# Fitting a nanobody to SdhE, edit by edit

This site on SdhE, an FAD assembly factor from Alphaproteobacteria, mixes greasy methionines and leucines with charged side chains and polar backbone. A binder has to cover the oily parts without stripping water from polar groups and leaving them unpartnered.

Target sequence: MDQETRKKLHYRAWHRGTREADMMVGGFFDTYSSNWDADQITWFERLLMEQDVDIMGWAMGTINVPSSFEGDMMNLFKRLDFIKLVDELQNISKD

Starting nanobody: QVQLVESGGGLVQAGGSLRLSCAASGFTSSIYKMAWFRRAPGKEREFVAAIELSDGSAYYADSVKGRFTISRDHAKNTVSLQMNSLRPEDTAVYYCAAYVFLLRGDRGFSLRAYWGQGTRVTVSA

Predicted complex (target, then binder):
Amino acid sequence: MDQETRKKLHYRAWHRGTREADMMVGGFFDTYSSNWDADQITWFERLLMEQDVDIMGWAMGTINVPSSFEGDMMNLFKRLDFIKLVDELQNISKD
Amino acid sequence: QVQLVESGGGLVQAGGSLRLSCAASGFTSSIYKMAWFRRAPGKEREFVAAIELSDGSAYYADSVKGRFTISRDHAKNTVSLQMNSLRPEDTAVYYCAAYVFLLRGDRGFSLRAYWGQGTRVTVSA
């Protein structure tokens, strides 16, 4: 992946509009994108065009994945092994 | 309150089998996905398998495909990991994880991963 494309995708992945979507989409990009081929880059560019509620629902398994996104990249995304633990139980219980 | 309890770890010879179980309790929000991770001595935690609780769709690391099976048990929020054809490199502490959406006031949600204390699996040559 060339430097200009990486910068564009990194920006789009980390500027979704909520912390949760940023961490999910941006975290996936940061963890796995280093050796993506052209097909994998195209898949991710298509993902970035979708609504965050759909993207997150696909990753969590609460919304069915469209056939156009099925495959190894979506299966990798659904592993959620790039989600960093945040100690927010105390913050949530305060709410 | 919130608790994940792994069981079924132990010592087994290479080529043998073990079945791990994980039961999640104390959750007020729905668990959407459960997973197994493992940590070998001196290594980082690695993904093993995950299952969607809604429909049973399962996902595996390449290193365990065809040997390990994750499944939902009849008991609510309980999953098992059947480990067959075990190898010495499968030796690790195995951790169960549960993924939950938590609503946050007037915007969005938080994704949380809750972890158990782990169960040790040792595979001797």
């Amino acid at each position: 992946m060339d430097q200009e494309t990486r910068k564009k995708l990194h920006y789009r992945a980390w500027h979704r509009g909520t912390r949760e979507a940023d961490m999910m989409v941006g975290g996936f990009f940061d963890t796995y994108s280093s050796n993506w081929d052209a097909d994998q880059i195209t898949w991710f560019e298509r993902l970035l065009m979708e609504q965050d509620v759909d993207i997150m629902g696909w990753a969590m398994g609460t919304i069915n994945v469209p056939s156009s996104f099925e495959g190894d990249m979506m299966n990798l995304f659904k592993r959620l092994d790039f989600i960093k633990l945040v100690d927010e139980l105390q913050n949530i219980s305060k709410d | 309150q919130v608790q994940l309890v792994e069981s079924g770890g132990g010592l087994v010879q290479a080529g043998g089998s073990l079945r791990l179980s994980c039961a999640a309790s104390g959750f007020t929000s729905s668990i959407y996905k459960m997973a197994w991770f493992r940590r070998a001595p001196g290594k980082e935690r690695e993904f093993v398998a995950a299952i969607e609780l809604s429909d049973g769709s399962a996902y595996y690391a390449d290193s365990v495909k065809g040997r390990f099976t994750i499944s939902r048990d009849h008991a609510k929020n309980t999953v098992s990991l059947q480990m067959n054809s075990l190898r010495p490199e499968d030796t690790a502490v195995y951790y169960c994880a549960a993924y939950v959406f938590l609503l946050r006031g007037d915007r969005g949600f938080s994704l949380r991963a809750y972890w158990g204390q782990g169960t040790r699996v040792t595979v001797s040559a």

All structures and binding outcomes here were computed, not measured. Each trial edited the best design so far, called the parent. Edited residues always belong to the nanobody, which is numbered sequentially along its chain.

## Trial 1: Y32N

Y32, in CDR1, had no assignable contacts because the starting design lacked a reliable pose. The predicted affinity of the Y32N variant came out ahead, and it became the parent. N32 rested against target M60. The smaller side chain may have let the loop settle where a tyrosine ring could not.

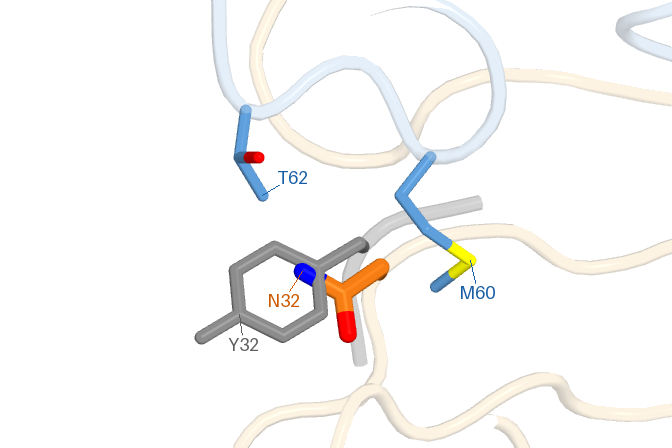
Y32N beside target M60 and T62, with the old side chain gray, the new one orange and target residues blue. Here and below, any dashes link polar atoms that lie close in one sampled model; the text goes by what most predictions agree on, which may be fewer bonds.

## Trial 2: K33D+Y99I+R104M

K33, in CDR1, hydrogen-bonded to the backbone of target A59 and K78. In CDR3, Y99 lay against target L80, and R104 formed a salt bridge with target E20.

Predicted binding was severely impaired, and the edits were dropped. No dependable pose remained. Aspartate cannot donate hydrogen bonds as lysine does, and methionine cannot form a salt bridge, though any of the three edits could have been responsible.

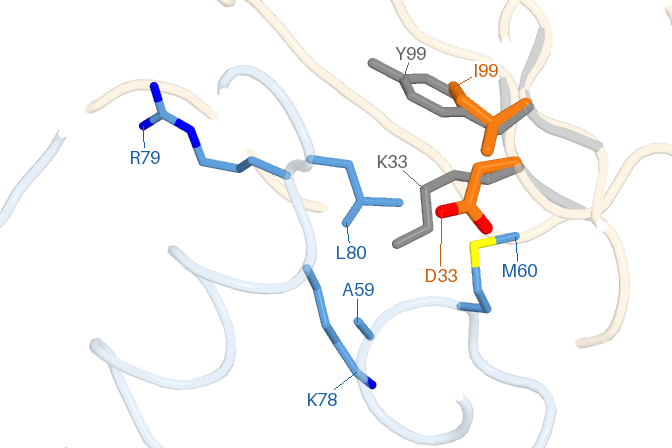
K33D+Y99I laid onto the parent's pose, near target A59, K78 and L80.

## Trial 3: N32S+A58T+F101M

N32 and CDR3's F101 both leaned on target M60, while A58, in CDR2, had no consistent partner. Introducing these edits was predicted to leave binding about the same, so the parent stayed.

In a shifted pose, S32 only grazed target M60 and T62, T58 remained unengaged, and M101 met target M56 and M60. A gain at one position may have offset a loss at another.

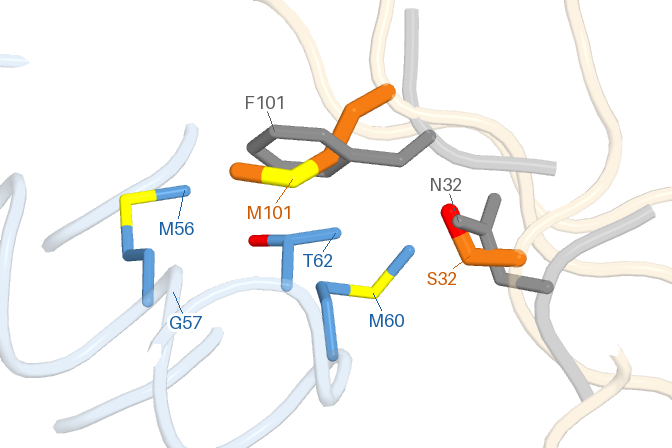
F101M+N32S near target M56, G57, M60 and T62.

## Trial 4: K33V+Y99V

These edits replaced the lysine bonded to the target's backbone and the tyrosine on target L80. The modelled complex bound far less tightly than the parent's, and the variant was discarded.

It could not be placed reliably even with R104 retained, suggesting that K33, Y99 or both mattered. Valine offers neither lysine's amine nor tyrosine's reach.

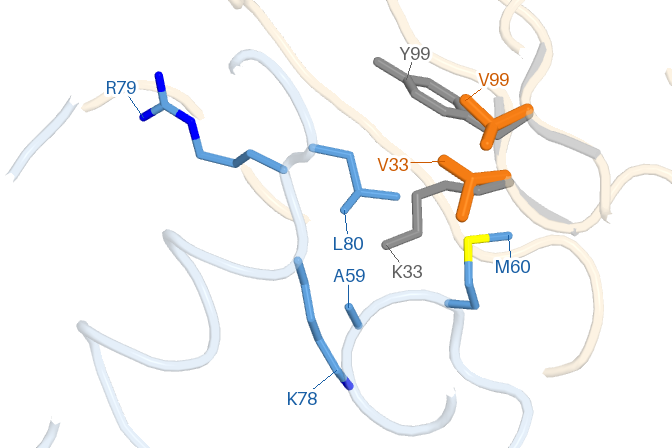
K33V+Y99V laid onto the parent's pose, near target A59, K78 and L80.

## Trial 5: R107Y+F109G

In CDR3, R107 brushed target T18, and F109 covered target V53 and M56. The edits left the computed hold on the target about as it was and were not kept.

Y107 found no lasting partner, and G109 only skimmed target E20 and M56. Despite its hydrophobic contacts, the phenyl ring appeared dispensable.

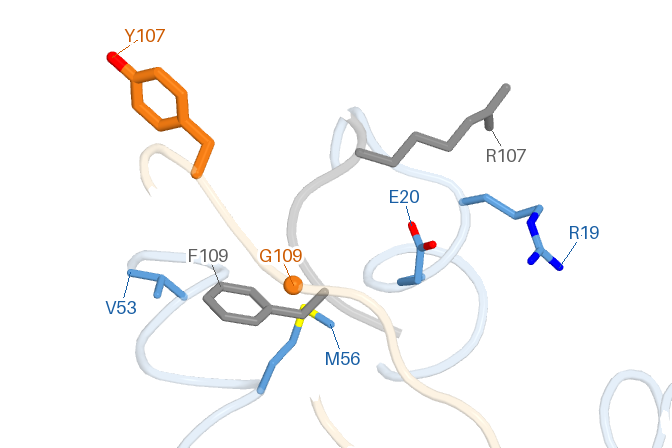
F109G+R107Y near target R19, E20, V53 and M56.

## Trial 6: Y59T+A113E+Y114F

Y59, in CDR2, lay against target N75 and K78, hydrogen-bonding to the latter. In CDR3, A113 grazed target L85 and V86, while Y114 had no regular contact. The variant's predicted affinity came out behind, and the parent stood.

The pose became uncertain. Threonine may have been too short, or glutamate unwelcome beside hydrophobic residues, but the effects could not be separated.

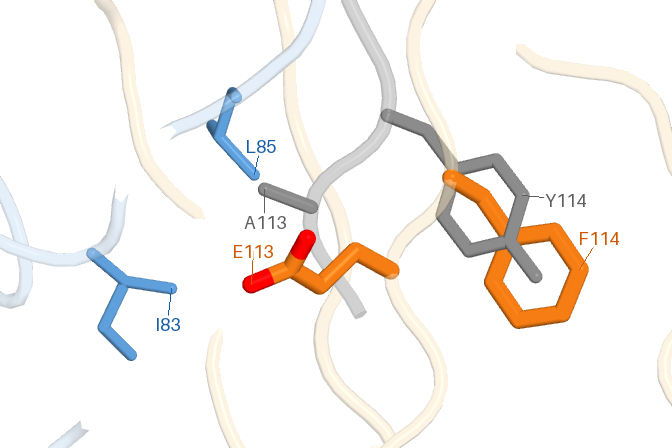
A113E+Y114F near target I83 and L85.

## Trial 7: Y59Q+F109N

This pair replaced the tyrosine on target N75 and K78 and the phenylalanine on target V53 and M56. Computed binding was essentially unchanged, and the parent was retained.

The nanobody shifted: Q59 met target K78, N109 made only glancing contacts, and Y99 picked up target M60 and L85. Those additions may have compensated for the missing rings.

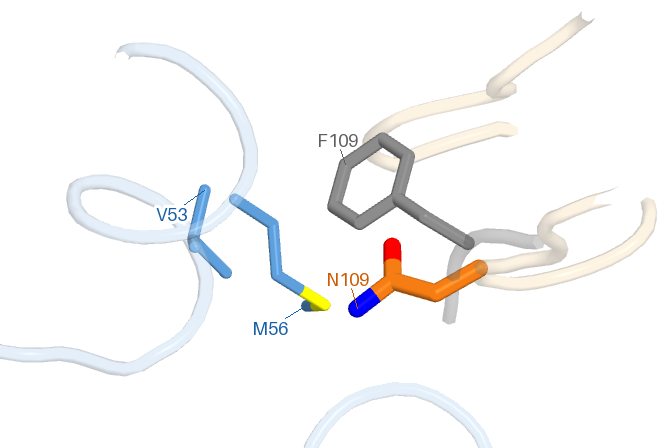
F109N near target V53 and M56.

## Trial 8: V100S

V100, in CDR3, had no persistent target contact. Introducing V100S left predicted binding intact, and the edit was not adopted. S100 also stayed clear of the target, which probably explains the tolerance, although neighbouring Y99 gained contact with target M60.

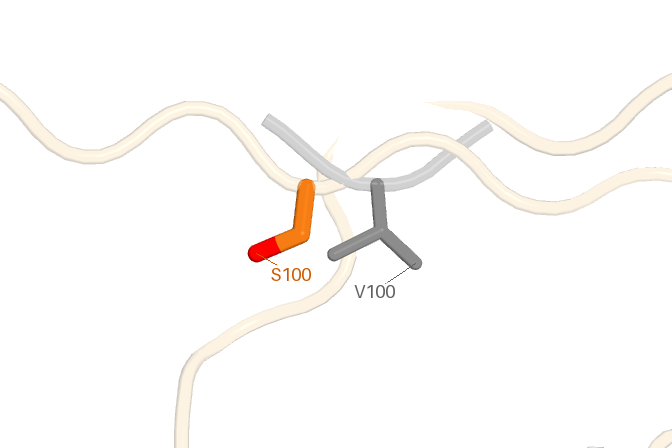
V100S, with no target residue close enough to be drawn.

## Trial 9: N32A+E52Y+R112Y

N32 sat against target M60. CDR2's E52 lightly touched target M60, G61 and K78, and CDR3's R112 grazed target V86. The variant complex was predicted to bind far less tightly, so the parent remained.

No trustworthy pose emerged. Replacing an acid near target K78 with a bulky ring could have been costly, but E52Y was never tried alone.

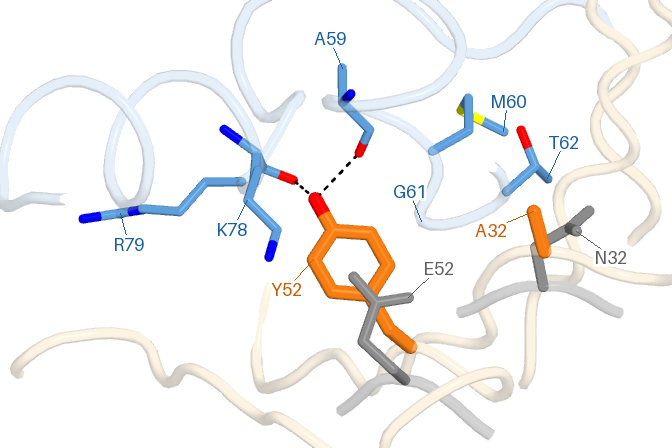
E52Y+N32A near target M60, G61, T62 and K78.

## Trial 10: Y59Q+F109S+A113V

Y59 contacted target N75 and K78, F109 covered target V53 and M56, and A113 just reached target L85 and V86. The edits left the modelled hold tighter, and all three were carried forward.

Q59 lay along target N75, K78 and R79, S109 brushed target E20, and V113 pressed against target V86. Valine's added hydrophobic surface plausibly helped, as might glutamine's fit among polar neighbours, but this trial isolated neither.

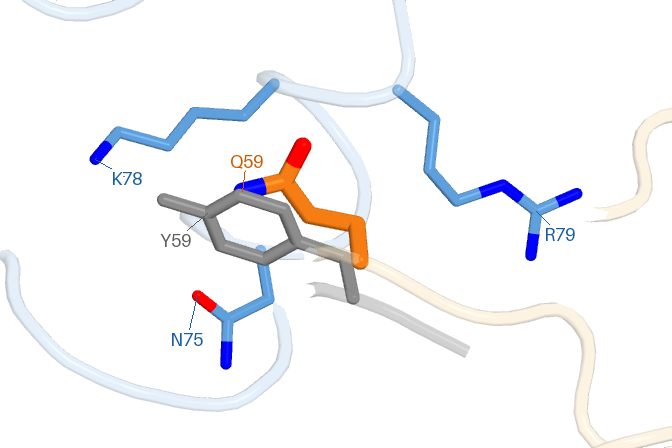
Y59Q near target N75, K78 and R79.

## Trial 11: F101L

F101 now rested on target M56 and M60. Set against the parent, the F101L variant came out ahead in predicted affinity and replaced it.

L101 kept both methionine contacts as the pose shifted, while the nanobody's W115 lost its hydrogen bond and packing with target D87. Leucine may have fitted the methionines well enough to outweigh that loss.

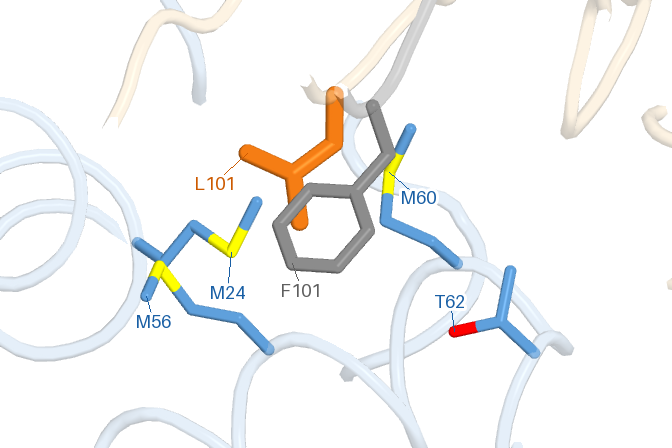
F101L near target M24, M56, M60 and T62.

## Trial 12: Q59Y

Q59 lay against target N75 and K78. With tyrosine restored, predicted binding was impaired, so glutamine stayed.

Y59 contacted only target K78, and the nanobody's S54 lost its hydrogen bond to the backbone of target G61. In this parent, the rigid ring may have disturbed the seating of CDR2.

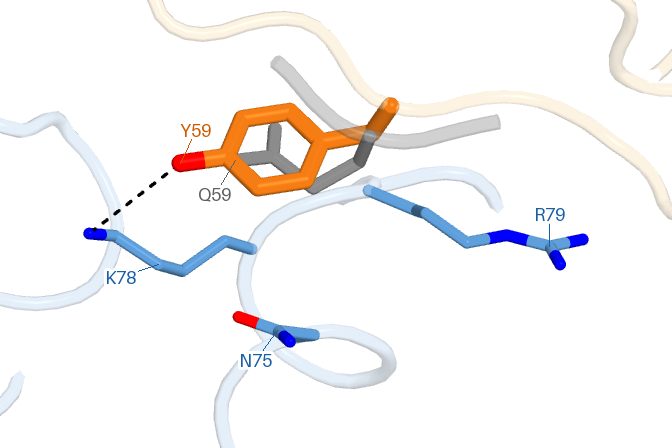
Q59Y near target N75, K78 and R79.

## Trial 13: L101P

L101 spanned target M56 and M60. Introducing L101P was predicted to lower binding sharply, and leucine was retained.

P101 reached only target M60, and the pose moved. N32 came off target M60, while E52 and S54 lost their contacts with target G61. Proline's short reach and constrained backbone probably unsettled the neighbouring loops as well as its own.

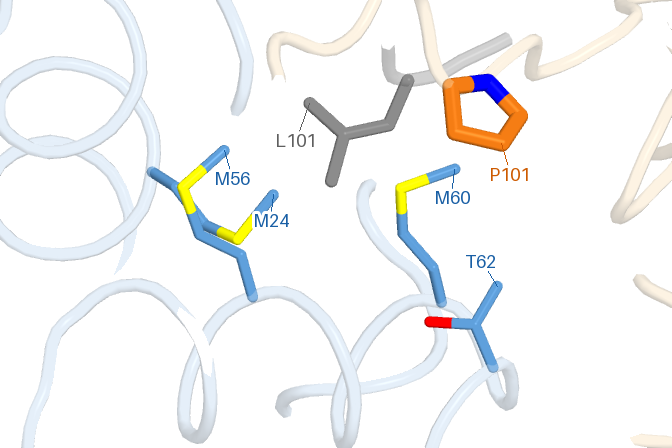
L101P near target M24, M56, M60 and T62.

## Trial 14: D55G+V100T

D55, in CDR2, had no stable partner, and V100 grazed target M60. The modelled complex bound more tightly than the parent's, and both edits were kept.

G55 remained out of contact, and T100 still only grazed the methionine. Elsewhere, Y114 gained packing against target L89, and K33 lost packing against target L80. These contacts did not clearly explain the improvement.

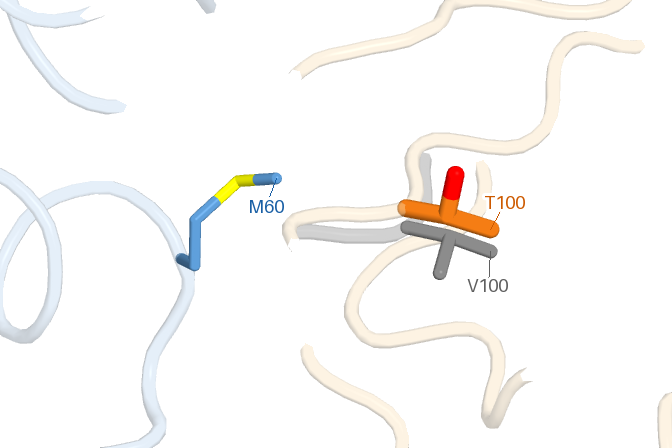
V100T near target M60.

## Trial 15: S110K

S110, in CDR3, made slight contact with target E20. S110K left the expected hold much as it was and was not carried forward.

K110 only skimmed target E20 and S93, apparently finding no firm salt bridge. N32 gained target T62 as Y114 lost target L89, perhaps an even trade.

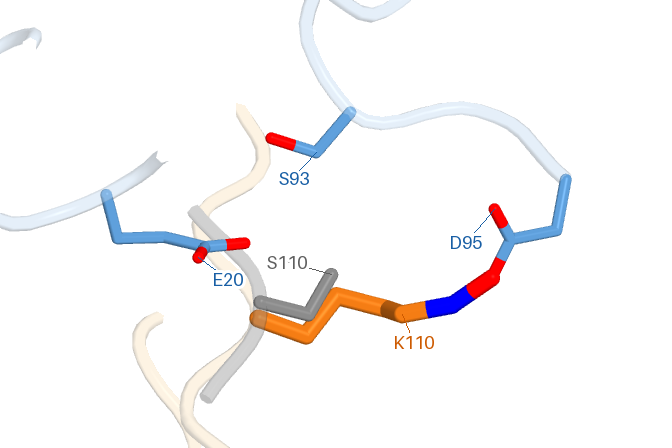
S110K near target E20, S93 and D95.

## Trial 16: Q59W

Q59 still rested on target N75 and K78. The predicted affinity of the Q59W variant came out far behind, and the parent stood.

W59 added target R79, and the shifted pose brought new contacts for K33 and F37. However, E52 and S54 lost target G61, and Y114 lost target L89. As with tyrosine, a large ring seemed to unseat CDR2, and extra contacts did not compensate.

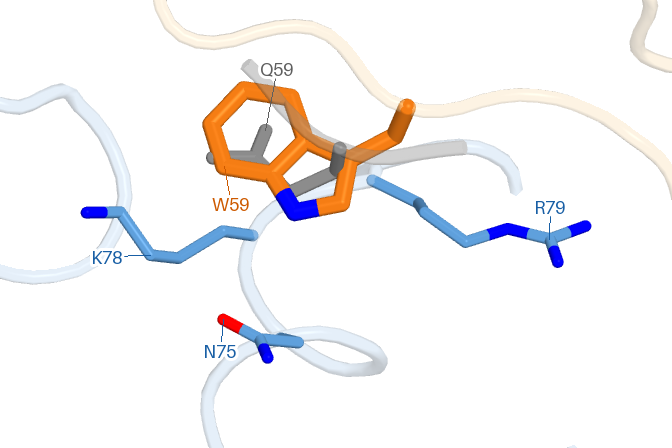
Q59W near target N75, K78 and R79.

## The final design

The best design came from trial 14 and carried Y32N+D55G+Y59Q+V100T+F101L+F109S+A113V. It was predicted to bind far better than the start, with a confidently modelled interface.

Final sequence: QVQLVESGGGLVQAGGSLRLSCAASGFTSSINKMAWFRRAPGKEREFVAAIELSGGSAQYADSVKGRFTISRDHAKNTVSLQMNSLRPEDTAVYYCAAYTLLLRGDRGSSLRVYWGQGTRVTVSA

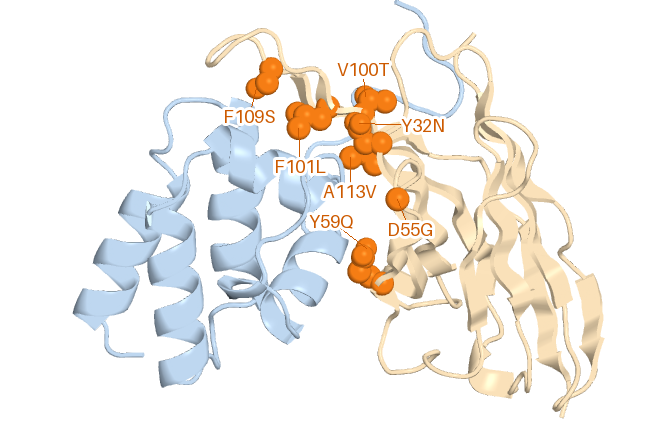
The final complex, with the target pale blue, the nanobody pale orange and side chains that differ from the start as orange spheres.

## What SdhE wants from a binder

The predictions favored a hydrophobic centre built around target M60, which N32, Y99 and L101 all contacted. At position 32, asparagine beat tyrosine. At 101, leucine beat phenylalanine and proline, and also reached target E20 and M56. Y99 covered target L80 and hydrogen-bonded to its backbone, while L111 met target E20, M24 and I83.

Around that centre, the favored design supplied polar partners. K33 hydrogen-bonded to the backbone of target A59 and K78, S54 to that of target G61, and S109 to target E20. E52 formed a salt bridge with target K78, beside a flexible, polar Q59. Framework residues joined in, with F37 and F47 against target D81 and Q117 bonded to target N91, though none of the three was edited.

The predictions argued against proline at 101 and against replacing Q59 with a large aromatic. They also suggested preserving K33, Y99 and E52, with less certainty because those changed only in combinations. Position 109 appeared not to need a ring, and the favored design managed there with a small polar side chain.